Engineer: How does a small protein hold a site that mixes greasy side chains, charged groups and strand backbone able to hydrogen-bond? The target is a metazoan isopentenyl-diphosphate Delta-isomerase, and its partner is a 67-residue minibinder.

Target: MSASALDPIQESLLKEECILVDLKDNPVGHRSKRECHEWERIEGEGLLHRAFSVFLFDSSNKLLLQQRSDAKITFPGYFTNTCCSHPLFVSGETEGELGARRAARRKLNHELGIPLEQISLEDLHFITRIHYKARSHGEWGEHEIDYIFFIQKDVVLNMNPNEVQLCR

Starting binder: QKKLSAEEAFAYFFNEHGQFDEDTKRVLISLDDLEKLIKEIEDSDKDDKYFSIIYVIAKKMENFLKN

Structure prediction before any mutation:
């Protein structure tokens, strides 16, 4: 409908289908990433999606942070958790904690270039789930059940030059 | 006080305490820096939901790294 002149990678990210959940983390549907972040829909339709956050520590207990995109409205260029994203509404990623764990491993590879053989699913330690709702700038916001994973391991990093636009 | 998202609050606190590594474009934060962050949150006496989330996660980091 409304065509965007944005970079195709950015458009593809907004079209990714997130898993909608209820407050008990039961799957109840799916919606695009764009819709899940529109405050009007969060408030009017109660959209709540599953997400994950990864905190990667090296063997010296140092936390690896990833830089926020320069295009972010608040705190552009600031560093935050190692990787945050969401499981996709696809086979293998809808299964609660295991689905989020699979998505986390996939995104660590795609965003940070960490070889998949360096990250097993068991290396990602599930810590807790948090329920988080906040209006961002303008008509954007966040409403998520966020799976928190910690991992401590020395890994090879190979950053994709487009990774700034892939981290949210 | 301005209301921050959890991601923004993490960005703020980690950048106040981290060491920037130009080669990797990463900020490394030590256990000592994490302990300072936890203390700053405790001393702030904030009831903000977002600071409570940061505090819980920071304490779990501390516990994870000490084990």
């Amino acid at each position: 409908m409304s065509a965007s002149a944005l970079d195709p990678i950015q458009e593809s990210l907004l079209k990714e289908e997130c898993i909608l959940v209820d407050l008990k983390d039961n799957p109840v549907g799916h919606r695009s990433k764009r819709e899940c972040h529109e405050w009007e829909r969060i408030e009017g339709e109660g959209l709540l999606h599953r997400a994950f956050s990864v905190f990667l520590f090296d063997s010296s207990n140092k936390l690896l942070l990833q830089q926020r995109s320069d295009a972010k409205i608040t705190f552009p260029g600031y560093f935050t958790n190692t990787c945050c994203s969401h499981p996709l509404f696809v086979s293998g990623e809808t299964e609660g904690e295991l689905g989020a764990r699979r998505a986390a491993r996939r995104k660590l590879n795609h965003e940070l270039g960490i070889p998949l053989e360096q990250i097993s699913l068991e290396d990602l330690h599930f810590i807790t789930r948090i329920h988080y709702k906040a209006r961002s700038h303008g008509e954007w916001g966040e409403h998520e059940i966020d799976y928190i994973f910690f991992i401590q391991k020395d890994v090879v990093l190979n950053m994709n030059p487009n990774e700034v636009q892939l981290c949210r | 006080q301005k209301k921050l998202s959890a991601e923004e609050a993490f960005a703020y606190f980690f950048n106040e305490h981290g060491q920037f590594d130009e080669d990797t474009k990463r900020v490394l934060i030590s256990l000592d820096d994490l302990e300072k962050l936890i203390k700053e949150i405790e001393d702030s006496d904030k009831d903000d939901k977002y600071f409570s989330i940061i505090y819980v996660i920071a304490k779990k980091m501390e516990n994870f790294l000490k084990n």

Analyst: Every structure and binding outcome here is a computed prediction, not a measurement. Each trial changes the template, meaning the best binder so far.

Engineer: Does the variant with Gln1→Met, Ser5→Thr, Tyr50→Asn and Met61→Leu bind more tightly?

Analyst: No, predicted binding is far weaker. Three changes lie in loops, while Met61, in helix 3, nestles among target Phe55, Phe57, Leu63 and Phe150. Branched leucine may fit poorly there, but the variant cannot be placed reliably.

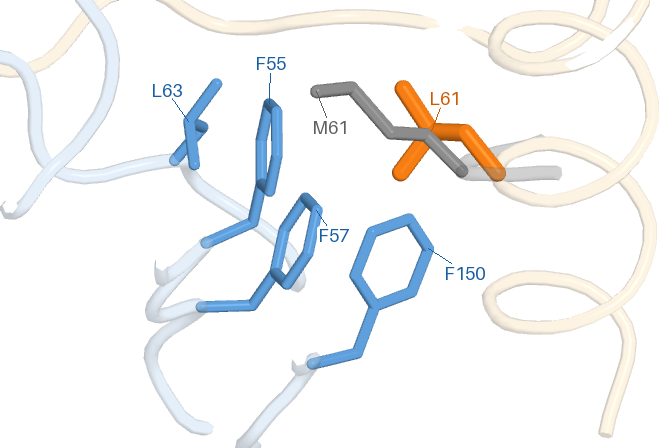
Met61→Leu, with the old side chain gray, the new one orange, and target Phe55, Phe57, Leu63 and Phe150 blue. Dashes in these pictures mark polar contacts in a single prediction; the description keeps to bonds found in a majority of the models.

Engineer: Would Leu31→Asp with Leu65→Gln outcompete the template?

Analyst: No, it is expected to lose badly. Binder Leu31, in helix 2, grazes target Asn61, and binder Leu65, in helix 3, meets target Phe57 and Asn61. The new pose is uncertain, but polar replacements plausibly sacrifice hydrophobic contact.

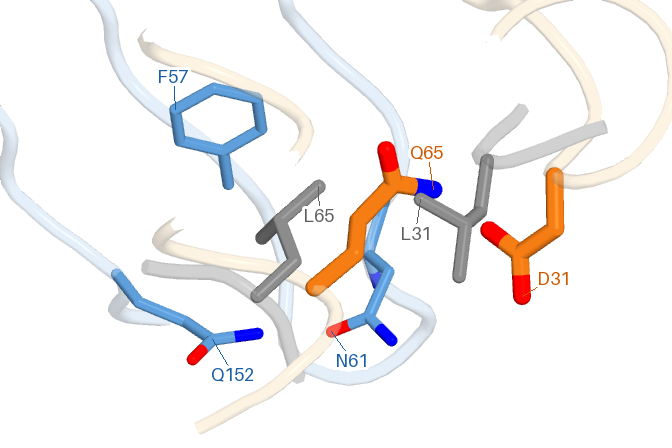
Leu65→Gln and Leu31→Asp, overlaid on the template's pose, near target Phe57, Asn61 and Gln152.

Engineer: Are Ser5→Met, Ala6→Val, Tyr50→Phe and Phe64→Ile an upgrade?

Analyst: No, a large predicted downgrade, with no dependable pose. Binder Ser5 and Ala6 originally touch target Tyr132, and binder Phe64 lies against target Phe57, His125 and Phe150. Losing that broad ring is one possible cause.

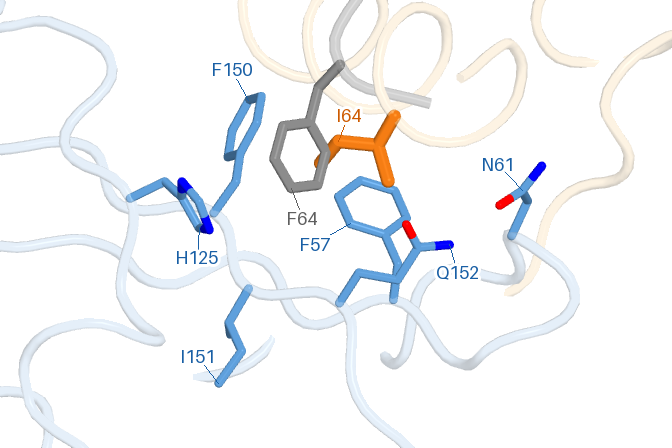
Phe64→Ile, overlaid on the template's pose, near target Phe57, His125 and Phe150.

Engineer: Do Ser5→Leu and Phe10→Asp tighten binding?

Analyst: No, modelled binding is much weaker, and placement is uncertain. Besides altering the loop beside target Tyr132, this puts a charge where Phe10, in helix 1, meets target Phe55, probably a costly place to shed water.

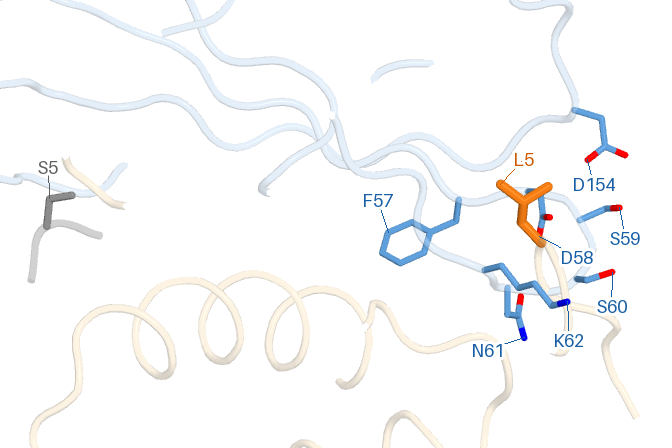
Ser5→Leu, overlaid on the template's pose, with target Phe57, Asp58, Asn61 and Lys62.

Engineer: Would Leu28→Val with Ile29→Pro beat the template?

Analyst: No, it is predicted to lose heavily. In the template's second strand, Leu28 touches target Lys62 and Leu64, and Ile29 pairs its backbone with target Leu63. No clear pose emerges, but proline lacks an amide hydrogen and probably disrupts that pairing.

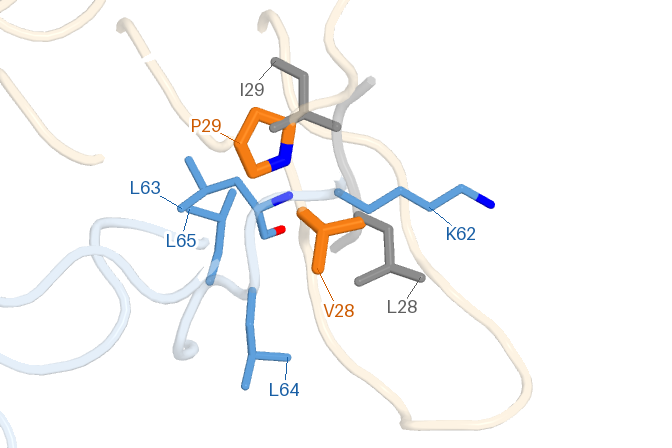
Ile29→Pro and Leu28→Val, overlaid on the template's pose, beside target Lys62 through Leu65.

Engineer: Is Glu7→Tyr with Phe64→Trp an improvement?

Analyst: No, a computed downgrade. Helix 1 gives up the charge that pairs with target Arg68, and tryptophan may crowd the space by target Phe57 and Phe150. Without a trustworthy pose, both explanations are tentative.

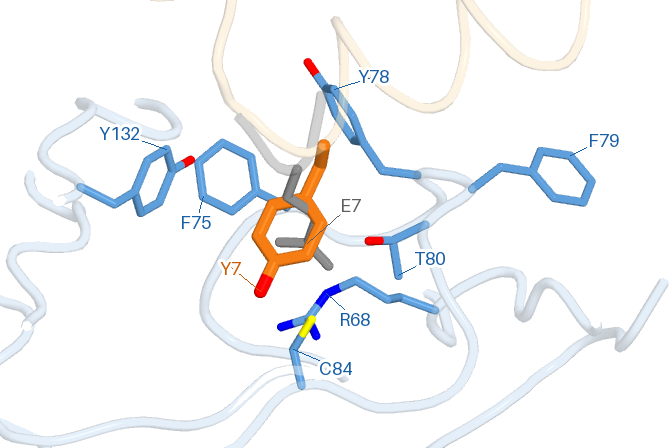
Glu7→Tyr near target Arg68, Thr80 and Cys84.

Engineer: Do Ala6→Ser and Ala11→Glu give a tighter grip?

Analyst: No, a looser one is predicted. These helix 1 alanines rest against target Tyr132 and Tyr78, respectively. Polar groups may suit those rings less well, though the new arrangement is unresolved.

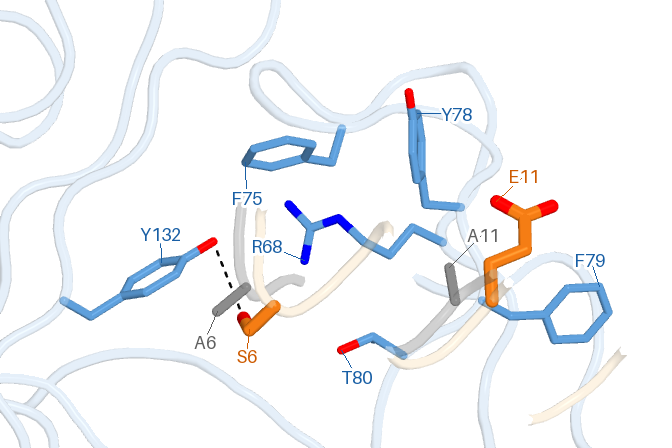
Ala11→Glu and Ala6→Ser near target Tyr78 and Tyr132.

Engineer: Would Glu7→Lys, Tyr12→His, Arg26→Lys and Lys49→Gln together outcompete the template?

Analyst: No, the variant is expected to lose, and its position is unclear. In the template, Tyr12 touches target Phe75, Arg26 touches target Met159, and Lys49 only skims the surface. Reversing the charge facing target Arg68 is a plausible cause.

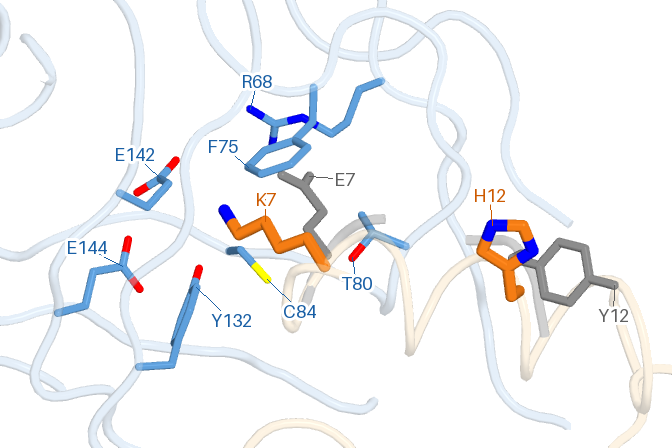
Glu7→Lys and Tyr12→His near target Arg68, Phe75 and Glu142.

Engineer: Is Ala11→Lys with Phe14→Leu an upgrade?

Analyst: No, a steep predicted downgrade. In helix 1, Ala11 adjoins target Tyr78, and Phe14 covers target Leu63 and Leu65. Lysine may crowd one spot while leucine underfills the other, but no reliable pose confirms it.

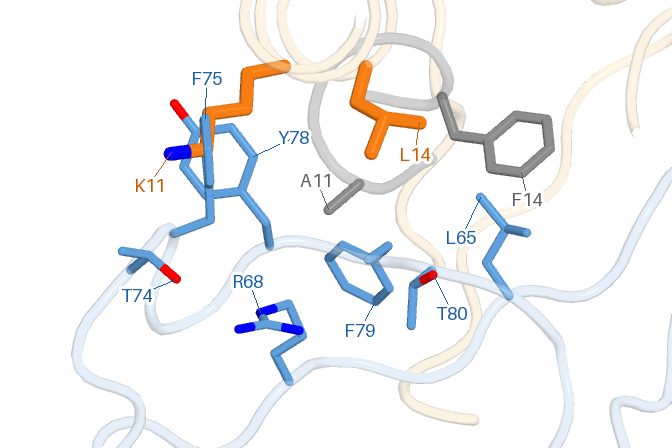
Phe14→Leu and Ala11→Lys, overlaid on the template's pose, near target Leu65, Tyr78 and Phe79.

Engineer: Does Phe10→Ile alone bind more tightly?

Analyst: No, less tightly in the prediction, with uncertain placement. Isoleucine is still greasy, so the contact with target Phe55 seems to need the ring's shape or reach.

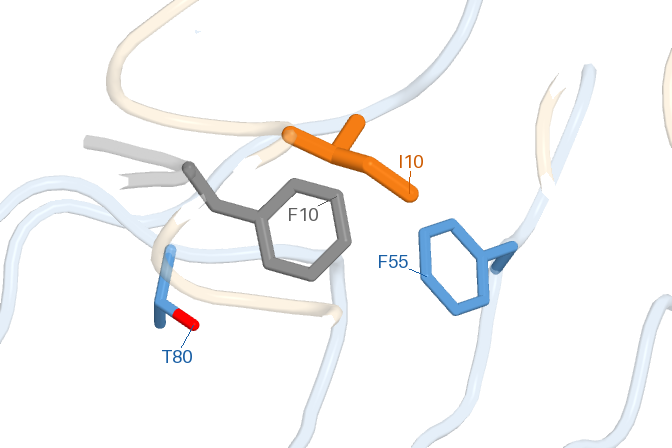
Phe10→Ile near target Phe55 and Thr80.

Engineer: Would Leu28→Val alone outcompete the template?

Analyst: Yes, by a wide predicted margin, and it becomes the template. Valine keeps target Lys62 and trades target Leu64 for Leu63. Binder Asp21 gains a salt bridge to target Lys62, and binder Phe14 reaches target Thr80 and Asn81, although other helix 1 contacts lapse. Valine's preference for strands may help. This also implicates proline in the earlier pair.

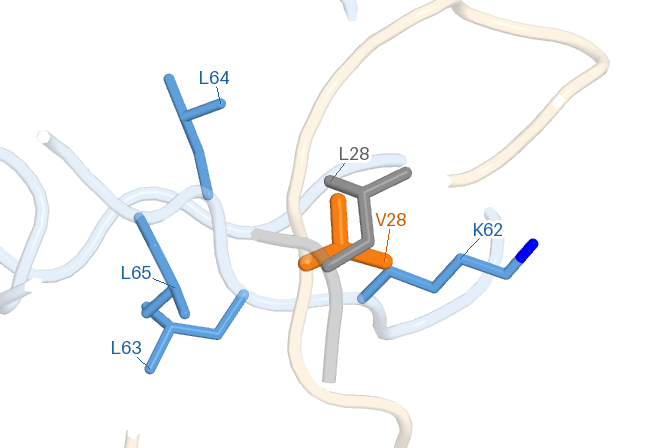
Leu28→Val beside target Lys62, Leu63 and Leu64.

Engineer: Are Leu4→Tyr, Glu8→Asn, Phe14→Met and Tyr50→Trp a step up?

Analyst: No, a large computed step down. The pose shifts, and binder Met14 only brushes target Leu63 and Leu65, which phenylalanine covers. Binder position 8 moves from target Phe75 to Tyr78. In the binder's loops, Tyr4 stays unengaged and Trp50 settles against target Tyr132, apparently without compensating.

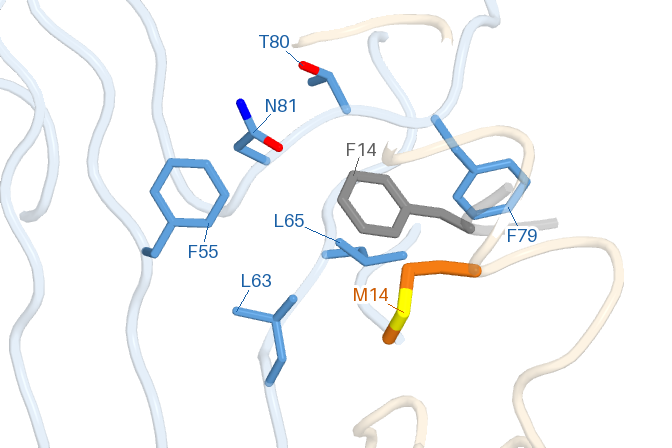
Phe14→Met near target Leu63, Leu65 and Phe79.

Engineer: Do Ala6→Val, Asn15→His, Val27→Tyr and Ile29→Met strengthen binding?

Analyst: Yes, predicted binding is tighter, and all four join the template. In helix 1, Val6 stays against target Tyr132, and His15 adds a backbone hydrogen bond with target Phe79. Binder Tyr27 and Met29 preserve the strand pairing, while binder Phe10 regains target Phe55. The fit may be snugger, but no single change can take credit.

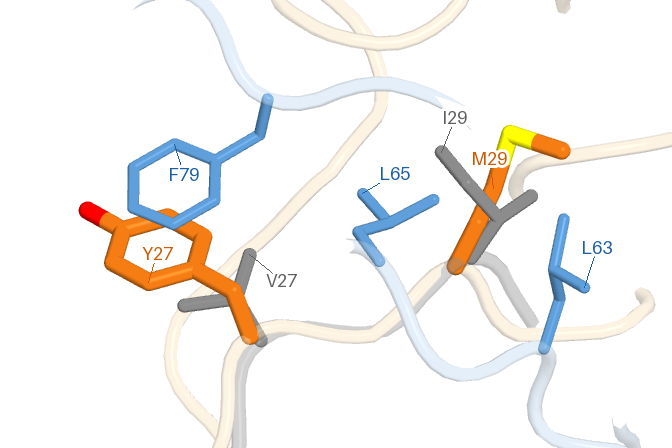
Val27→Tyr and Ile29→Met beside target Leu63, Leu65 and Phe79.

Engineer: Would Phe14→Leu, Arg26→Met, Lys60→Ile and Met61→Leu win against this template?

Analyst: No, a heavy loss is expected, with no credible pose. In the template, Phe14 and Met61 share target Phe55, Arg26 lies along target Leu64, and Lys60 along target Ile127. Both leucine changes also appear in earlier losers, which is suggestive, but neither is tested alone.

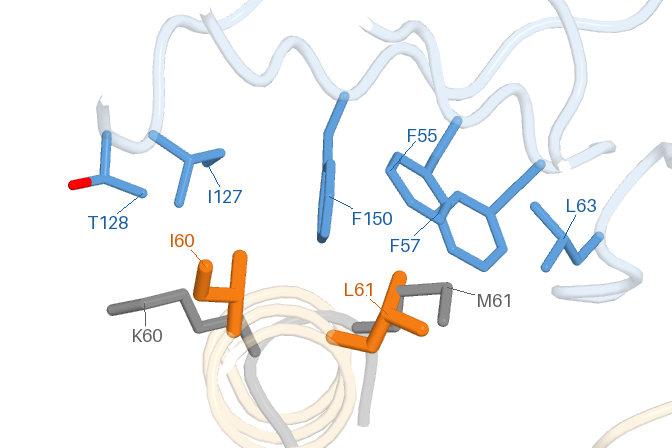
Lys60→Ile and Met61→Leu near target Phe55, Phe57, Ile127 and Phe150.

Engineer: Is Ser5→Thr with Asp23→Glu an upgrade?

Analyst: Yes, a predicted upgrade, and both loop changes enter the template. Binder Thr5 rests against target Ser136 and Glu142, where serine makes only glancing contact. Binder Glu23 forms a salt bridge with target Lys62, perhaps because it reaches farther than the unengaged aspartate. Either or both could be responsible.

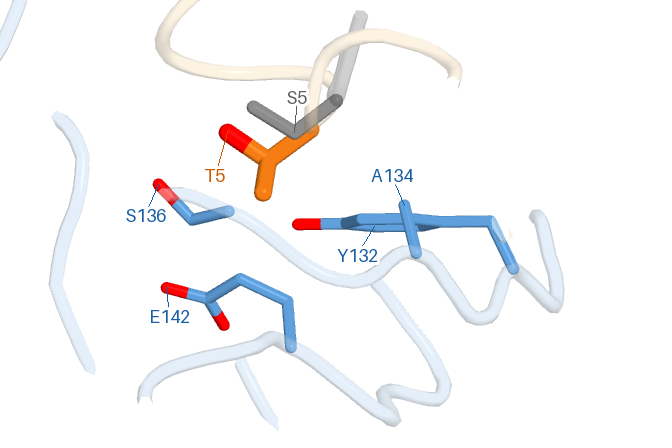
Ser5→Thr near target Tyr132, Ser136 and Glu142.

Engineer: Does the Glu7→Asn variant hold on more tightly?

Analyst: No, far less tightly, as modelled. Asparagine hydrogen-bonds to target Ser53, Asn81 and Asp146 in a shifted pose, but the salt bridge to target Arg68 disappears. Glutamate seems worth keeping despite the like charge of target Glu142 nearby.

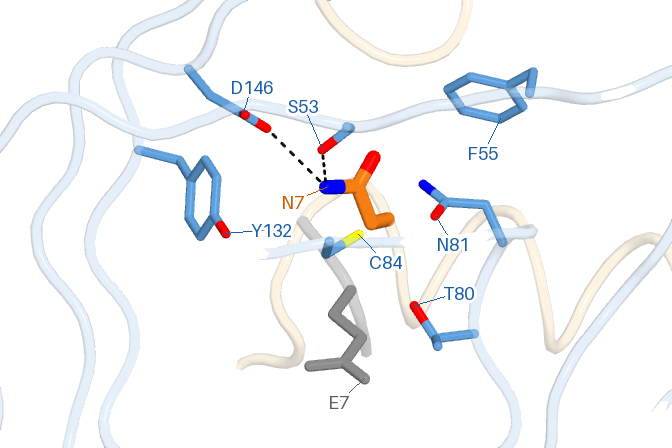
Glu7→Asn, with the template overlaid on the new pose, near target Ser53, Asn81 and Asp146.

Engineer: Would Glu7→Lys with Arg26→Tyr outcompete the template?

Analyst: No, it is predicted to fall far behind. Lysine bridges to target Glu142 instead of Arg68. Tyrosine, in strand 2, keeps hydrophobic contacts but loses arginine's hydrogen bond to the backbone of target Val155. Either exchange could be costly.

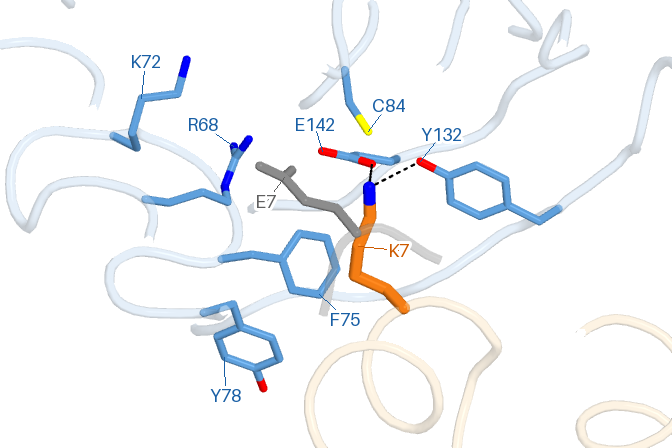
Glu7→Lys near target Arg68, Phe75, Tyr132 and Glu142.

Engineer: Is Phe10→Tyr an upgrade?

Analyst: No, more of a predicted sidegrade, so the template stays. The ring still meets target Phe55, Asn81 and Cys84. Its new hydrogen bond to target Ser53 may merely repay the cost of burying a hydroxyl.

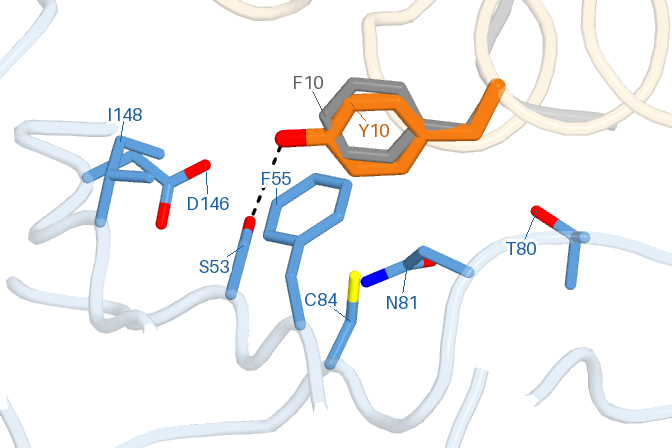
Phe10→Tyr near target Ser53, Phe55, Asn81 and Cys84.

Engineer: Which design comes out best overall?

Analyst: The one carrying Ser5→Thr, Ala6→Val, Asn15→His, Asp23→Glu, Val27→Tyr, Leu28→Val and Ile29→Met. Its interface is confidently modelled, and its predicted binding is far better than the starting binder's.

Final binder: QKKLTVEEAFAYFFHEHGQFDEETKRYVMSLDDLEKLIKEIEDSDKDDKYFSIIYVIAKKMENFLKN

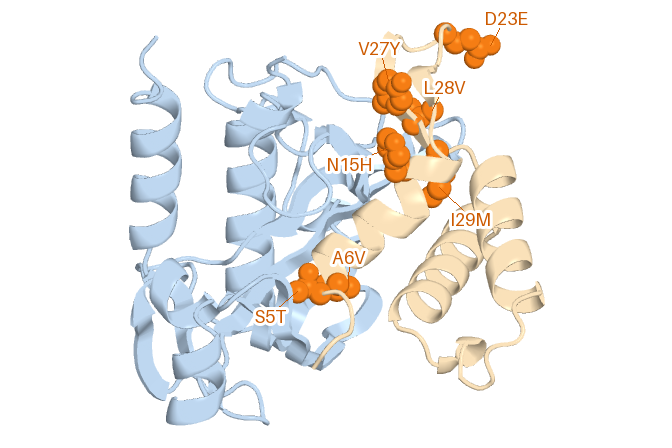
The final complex, with the target pale blue, the binder pale orange and the changed side chains as orange spheres.

Engineer: So what does this target want from a binder?

Analyst: The predictions favor a strand whose positions 27 and 29 pair with the backbone of target Leu65 and Leu63, with valine between them. Nearby acids at binder positions 21 and 23 engage target Lys62.

In helix 1, they favor glutamate at 7 facing target Arg68, an aromatic ring at 10 against target Phe55, and probably phenylalanine at 14. In helix 3, Met61, Phe64 and Leu65 cover the hydrophobic patch around target Phe57, though their support comes only from combined changes.

They disfavor proline in the pairing strand, replacing interface rings with smaller or charged side chains, and giving up the acid at binder position 7, even in exchange for new hydrogen bonds.